# Minibinder variants against a gammaproteobacterial transcriptional regulator

The target is a DNA-binding transcriptional regulator from Gammaproteobacteria.

Target sequence: MKRRSIEPRQPRTQTEESLCRALLSMRTVAEMRDFLRDLCTPAEVEALVDRWSVVPHLLTATPYREIHELTAVSITTIGRVARYLNQGNGGYLAAVARAQHARKPRRAIGASREQGNALRVTNTSAKPIRPRRSPEVRA

Starting binder: SPFDFEAARREIRRLLREIRRLYREHDFQARLAERFARVQAKIRAFNQSSYTPAEAARILKQIIRKLQVMVVGANYSIAQAAAAQ

Co-folded model of the target and the binder:
Amino acid sequence: MKRRSIEPRQPRTQTEESLCRALLSMRTVAEMRDFLRDLCTPAEVEALVDRWSVVPHLLTATPYREIHELTAVSITTIGRVARYLNQGNGGYLAAVARAQHARKPRRAIGASREQGNALRVTNTSAKPIRPRRSPEVRA
Amino acid sequence: SPFDFEAARREIRRLLREIRRLYREHDFQARLAERFARVQAKIRAFNQSSYTPAEAARILKQIIRKLQVMVVGANYSIAQAAAAQ
């Protein structure tokens, strides 16, 4: 808990919700990046990026030492992310699931209603431009 | 409101069916299959009457989260394999 000379007038839950609404108002990656860079120090941005970069590797059960080698993220941080992925609030799962569904056209209603809360995505956001494959080098 | 044990069990059964479907239809790494086997063993060993309601709820929530991680992980692996084409 922060040391303060005075206390905030609003409850923390209200100010936290206000920040969440600001985050939700961003419409592009560029807008979100600008907001995070204004809101955070460079070190805070780096820590957020580090934690996020670990999530896909944990989802595929990559061993911690291999994750460290791939990402340069400390074993301690990897362990913390794993704990929150498995025992936290479900935010990591929701974010990954939404990215997965945003890449697919919407299917007929009867085909895709089996997923749980953390995995359910109804987002119809604009499709990202798919990068072209790198040119192949013949063996 | 009180924890709904029957809803939790239904969700576990649903997630197990989804994981089995994904594993049947796609290739996946051996360590994912090992993780699934361990969670299935935990589910089979679970005896609700051995715990207080609060303890049982906590364990079932943990099991549900583990299965959710596995569904998301399986779908992520499928998407990664498709992108490598």

Nothing here was measured: every structure and every effect on binding is a computed prediction.

## R65F, Y76S and A83Q

The combination of R65F, Y76S and A83Q is predicted to be strongly deleterious. In the parent sequence, R65 on helix 3 lies against target L85 and N86 and hydrogen bonds to the G88 backbone. Y76, further along that helix, rests on target P56 and T60, while A83 has no lasting contact.

The variant cannot be placed reliably on the target. Phenylalanine has no side-chain hydrogen bond donor and serine is far smaller than tyrosine, so either could be responsible. The parent sequence stays.

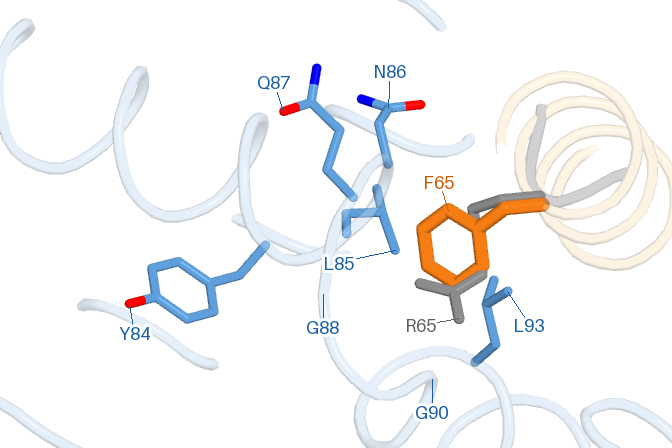
R65F overlaid on the parent pose near target L85, N86 and G88, with the old side chain gray, the new one orange and target residues blue. Here and below, any dashes link polar atoms that lie close in one sampled model; the text goes by what most predictions agree on, which may be fewer bonds.

## R14N and R21N

Predicted binding is about the same with R14N and R21N. Both sit on helix 1, and neither engages the target steadily as arginine or asparagine. The pose shifts, but these positive charges appear dispensable. Neither mutation is kept.

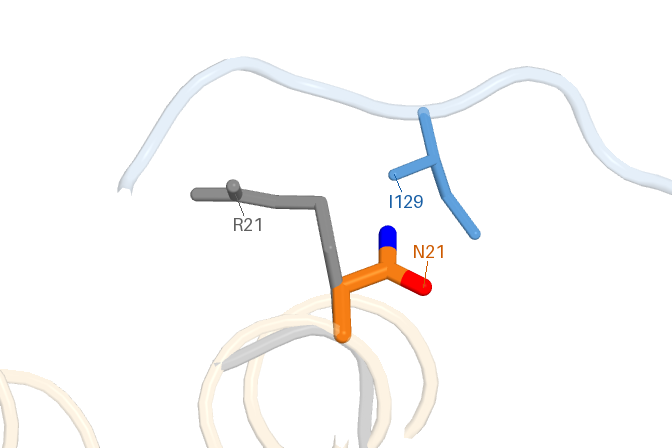
R21N with target I129, the old binder overlaid on the new pose.

## R65H and A83V

This variant, R65H with A83V, ranks far worse than the parent sequence and is dropped. No dependable pose emerges. Histidine can hydrogen bond, but it is shorter and stiffer than arginine and may not reach the target G88 backbone. Valine is less suited to a helix than alanine, so A83V could contribute even without a target contact.

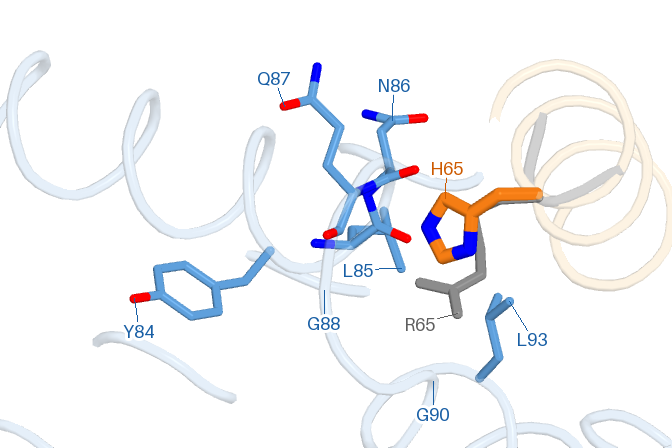
R65H overlaid on the parent pose beside target L85, N86 and G88.

## E18K and L32W

Together, E18K and L32W are predicted to be neutral. The charge reversal at 18 is on helix 1, with no regular target contact before or after. On helix 2, L32 sits against target T60 and A61, whereas W32 retains only T60 in a different pose. There seems to be room for a large ring here, but no reward for it, and the parent sequence is unchanged.

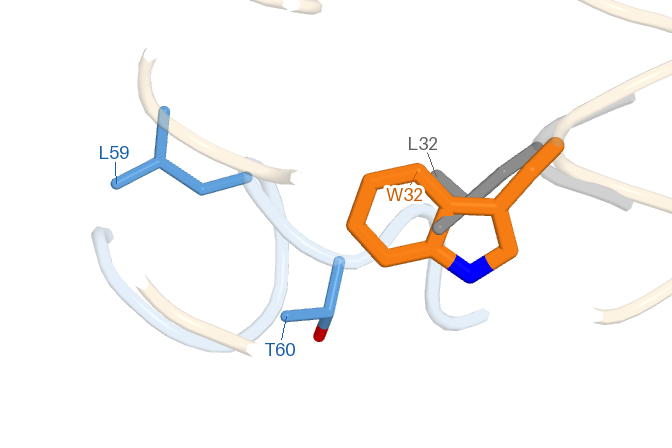
L32W near target L59 and T60, the old binder overlaid on the new pose.

## E11S, R65M and A83V

The modelled interaction gets weaker with E11S, R65M and A83V, and none is retained. Of the original residues, only R65 has a steady hold on the target, and the variant's pose is uncertain. Methionine is long and flexible but cannot donate a side-chain hydrogen bond to target G88. That suggests reach alone is insufficient, although the accompanying mutations cloud the comparison.

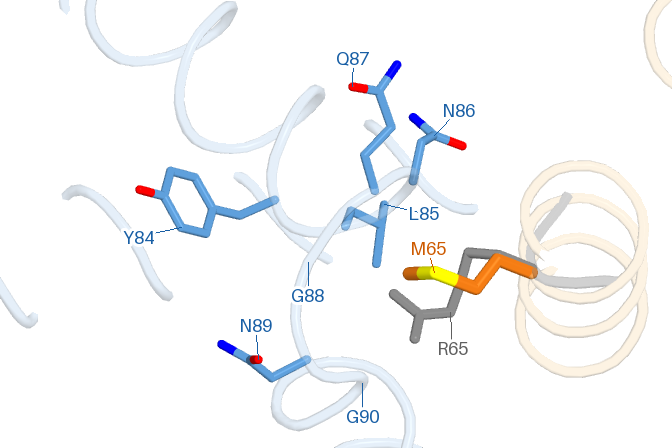
R65M overlaid on the parent pose beside target Y84 through G90.

## L32F and R65H

Pairing L32F with R65H underperforms in silico, so the parent sequence stands. The variant has no trustworthy pose in which to compare contacts. Since position 32 accepted the larger tryptophan, the likelier cause is losing arginine's fit against target L85, N86 and G88. A83 is intact this time, so a decline does not require changing it.

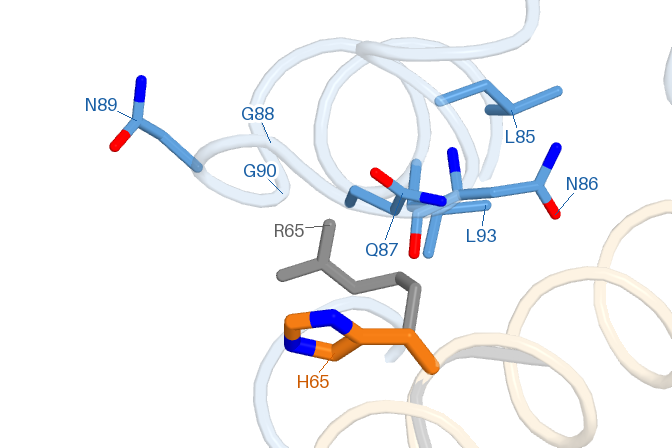
R65H overlaid on the parent pose near target L85, N86, G88 and L93.

## L32N and R65Q

L32N plus R65Q ranks level with the parent sequence. N32 only grazes target T60 and A61, while binder R31 picks up contact with T62 as the pose shifts. Q65 hydrogen bonds to the backbone of target Y84 and L85 and lies against N86 and Q87.

Like arginine, glutamine carries hydrogen bond donors on a flexible arm. A plausible reading is that this target helix end needs such a group more than it needs a positive charge. With no gain, the pair is not adopted.

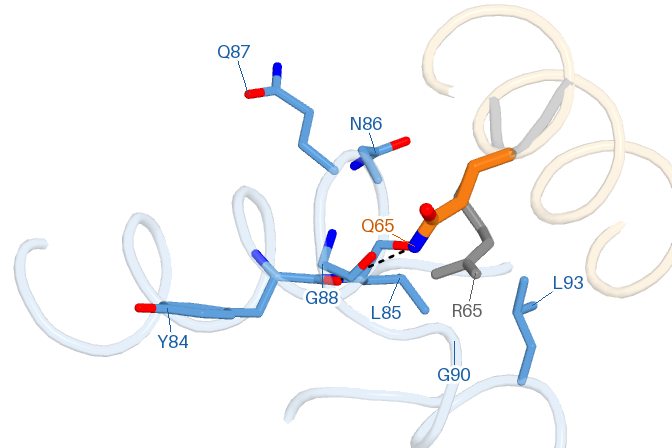
R65Q beside target Y84, L85, N86 and Q87, the old binder overlaid on the new pose.

## Y23F, A33E and N75E

The mutations Y23F, A33E and N75E leave predicted binding essentially unchanged and are not carried forward. Positions 23 on helix 1 and 33 on helix 2 stay out of steady contact. N75 on helix 3 brushes target Q100, and E75 brushes K104 as well, without forming a salt bridge to it. In the shifted pose, binder R65 gains a hydrogen bond to the target L85 backbone, with no evident payoff.

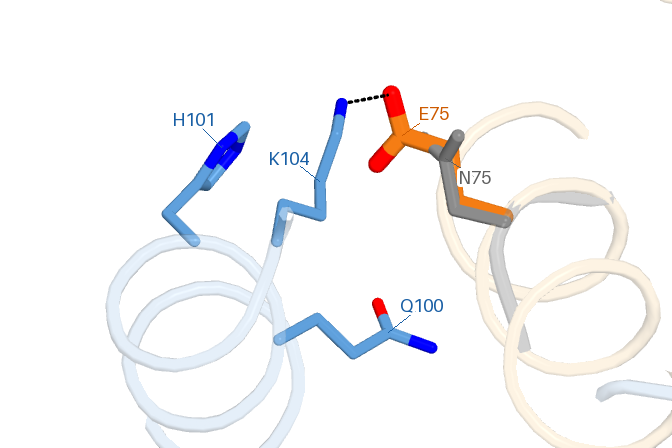
N75E near target Q100, H101 and K104, the old binder overlaid on the new pose.

## L32A, V71I and Q85F

A variant carrying L32A, V71I and Q85F is predicted to be neutral. Shrinking L32 removes its contact with target T60 and A61. Neither position 71 on helix 3 nor the binder's terminal residue 85 has a persistent contact in either form.

The pose shifts, giving binder R31 a salt bridge to target E66 and R65 a hydrogen bond to the target L85 backbone. These may offset the loss, or L32 may simply contribute little. The parent sequence stays.

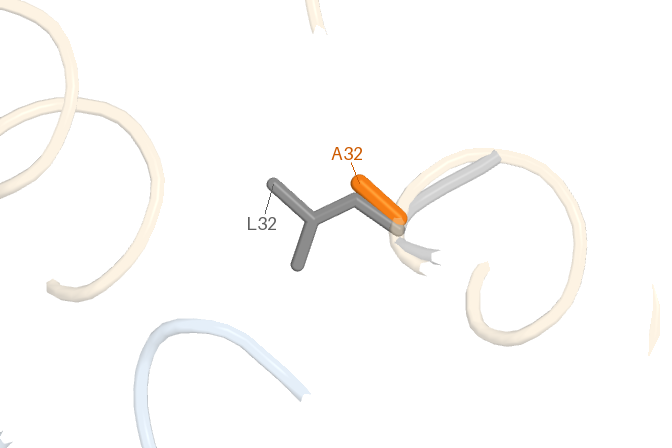
L32A, the old binder overlaid on the new pose, with no target residue close enough to draw.

## N75D and S77A

The modelled interaction is neither stronger nor weaker with N75D and S77A. Although the pose differs, position 75 still only skims target Q100, and position 77 only skims T60. Such marginal contacts on helix 3 seem indifferent to an added charge or a lost hydroxyl. The variant is set aside.

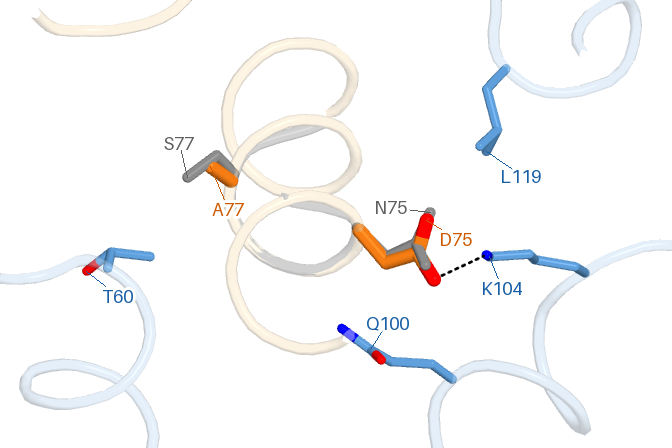
N75D and S77A with target T60, Q100 and K104, the old binder overlaid on the new pose.

## R65H and Y76W

With R65H and Y76W, predicted binding is weaker. The pose becomes unreliable, and the parent sequence is kept. Tryptophan preserves an aromatic ring for target P56 and T60 but may be too bulky there. However, every variant with H65 so far has declined, so this one says little about tryptophan itself.

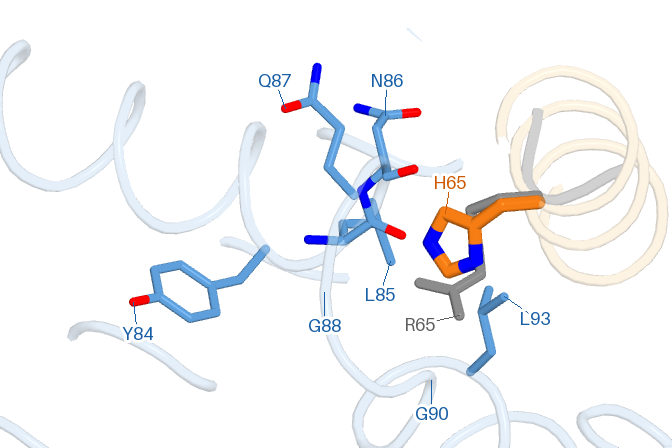
R65H overlaid on the parent pose near target Y84, L85, N86 and G88.

## G73P and N75L

G73P with N75L ranks far worse and is discarded. In the parent sequence, G73 lightly touches target L59 and T60, between the interface residues V72 and Y76. The variant finds no convincing pose. Proline lacks a backbone NH and probably distorts helix 3 where it meets the target, though a contribution from leucine near target Q100 cannot be excluded.

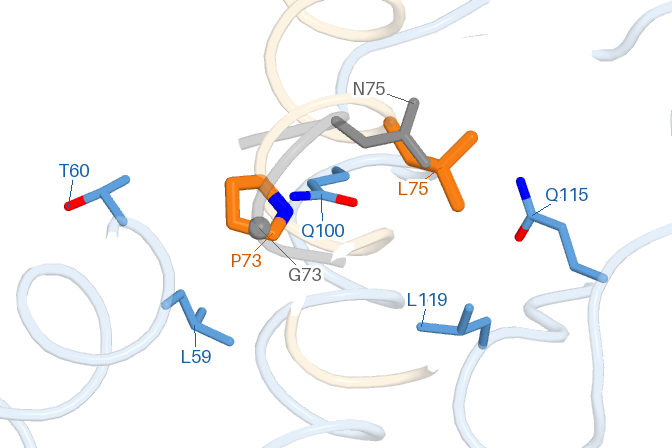
G73P and N75L overlaid on the parent pose near target L59, T60 and Q100.

## G73S, N75Q and S77A

Combining G73S, N75Q and S77A is predicted to be deleterious, again with no reliable pose. S77A has already appeared in a neutral variant, and position 75 has accepted both glutamate and aspartate, which points to G73S. Glycine may let helix 3 approach target L59 and T60 more closely than either serine or proline allows. The parent sequence remains.

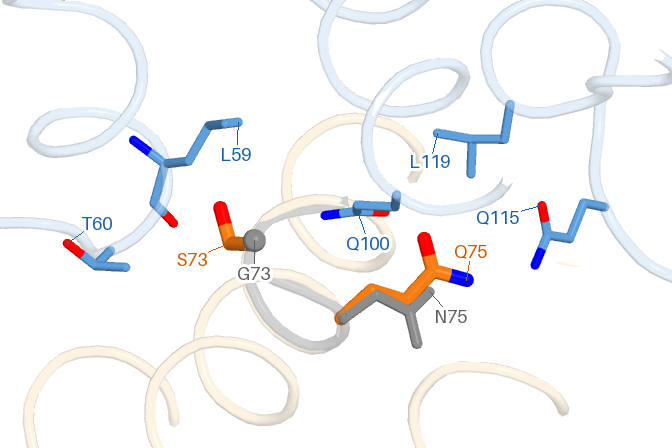
G73S and N75Q overlaid on the parent pose near target L59, T60 and Q100.

## V69I and S77A

The modelled interaction gets much stronger with V69I and S77A. V69 on helix 3 sits against target L85 and L93. In a different pose, I69 keeps both and also reaches N86, while A77 remains marginal at T60.

Isoleucine's extra carbon plausibly fills this largely hydrophobic patch better. The earlier neutral result with S77A points toward V69I, although neither is tested alone. Both enter the parent sequence.

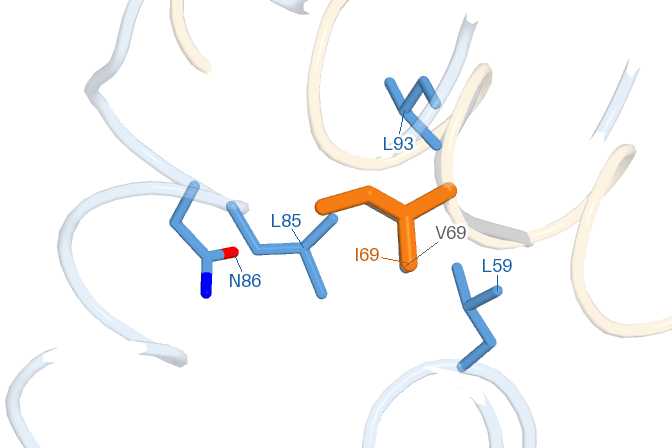
V69I among target L59, L85, N86 and L93, the old binder overlaid on the new pose.

## F46Y, S49G and A74M

Adding F46Y, S49G and A74M outperforms the updated parent sequence in silico. On helix 2, Y46 rests against target I129, where F46 had no consistent contact. Positions 49, in a loop, and 74, on helix 3, have none before or after.

As the pose shifts, binder R31 trades hydrogen bonds to the target T60 and A61 backbone for contact with P63 and a salt bridge to E66. Binder R35 also settles against A61. The gain could come from Y46 or this rearrangement, and all three mutations are carried forward.

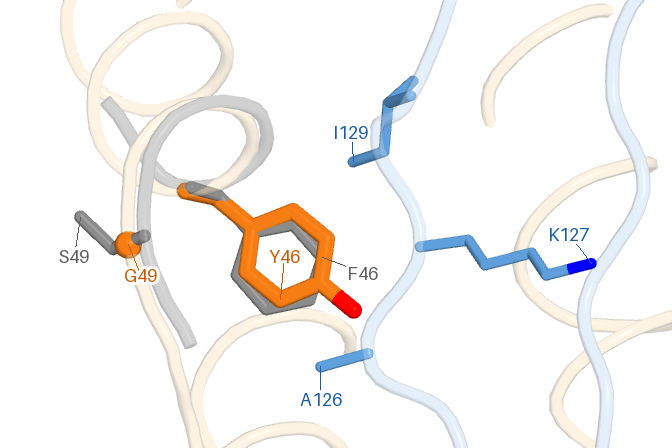
F46Y and S49G with target A126, K127 and I129, the old binder overlaid on the new pose.

## V39I and M70Q

V39I together with M70Q is predicted to be beneficial, and both are kept. Neither position 39 on helix 2 nor 70 on helix 3 contacts the target steadily, before or after. In the shifted pose, binder Y76 regains target T60, while R31 leaves P63. The contacts do not clearly explain the gain, which may reflect how the binder's helices fit together.

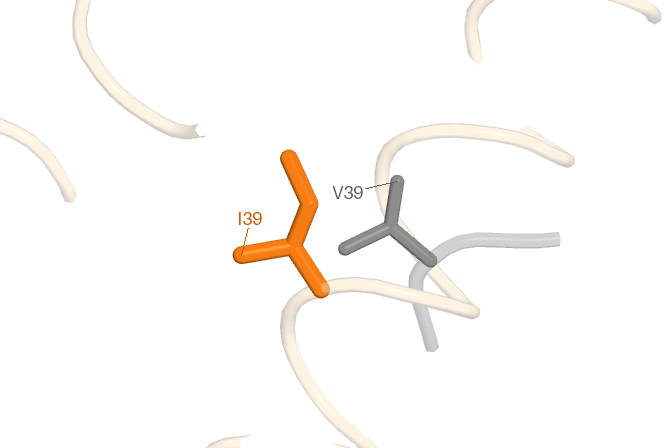
V39I, with no target residue close enough to draw.

## The final design and what the target wants

The best design ranks far better than the start and has a confidently predicted interface. It carries V39I, F46Y, S49G, V69I, M70Q, A74M and S77A.

Final binder: SPFDFEAARREIRRLLREIRRLYREHDFQARLAERFARIQAKIRAYNQGSYTPAEAARILKQIIRKLQIQVVGMNYAIAQAAAAQ

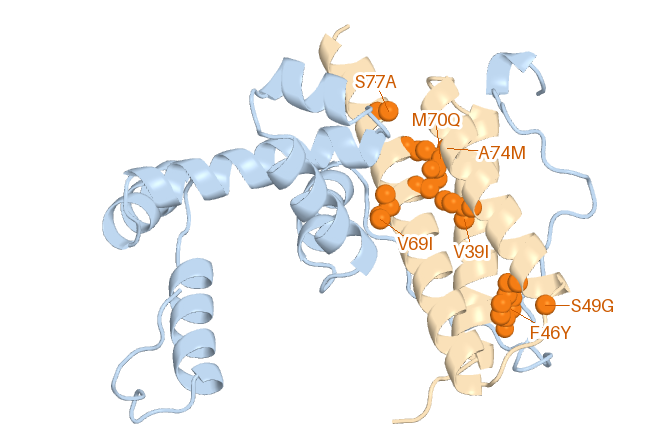
The final complex, with the target pale blue, the binder pale orange and side chains that differ from the start as orange spheres.

The predictions favor a largely hydrophobic face on binder helix 3. Isoleucine at 69 covers target L85, N86 and L93. V72, never varied, fits against L59, L93 and V96 and makes a backbone hydrogen bond to Q100. Y76 supplies a ring for P56 and T60, though its replacements were tested only alongside changes at 65.

At binder position 65, the predictions favor a flexible hydrogen bond donor. Arginine reaches the backbone of target L85 and G88 in the final model, and glutamine appears tolerated.

On helix 2, the final model uses two arginines, neither of them varied. R31 pairs with target E66 and lies against A61 and T62, while R35 hydrogen bonds to the L58 and L59 backbone. Target I129 ends up against binder Q40, so its contact with Y46 looks inessential. Binder position 32 tolerates a range of sizes, and 75 accepts acidic residues.

The predictions argue against phenylalanine, histidine or methionine at 65 and against replacing G73, especially with proline, bearing in mind that each was tested alongside other mutations.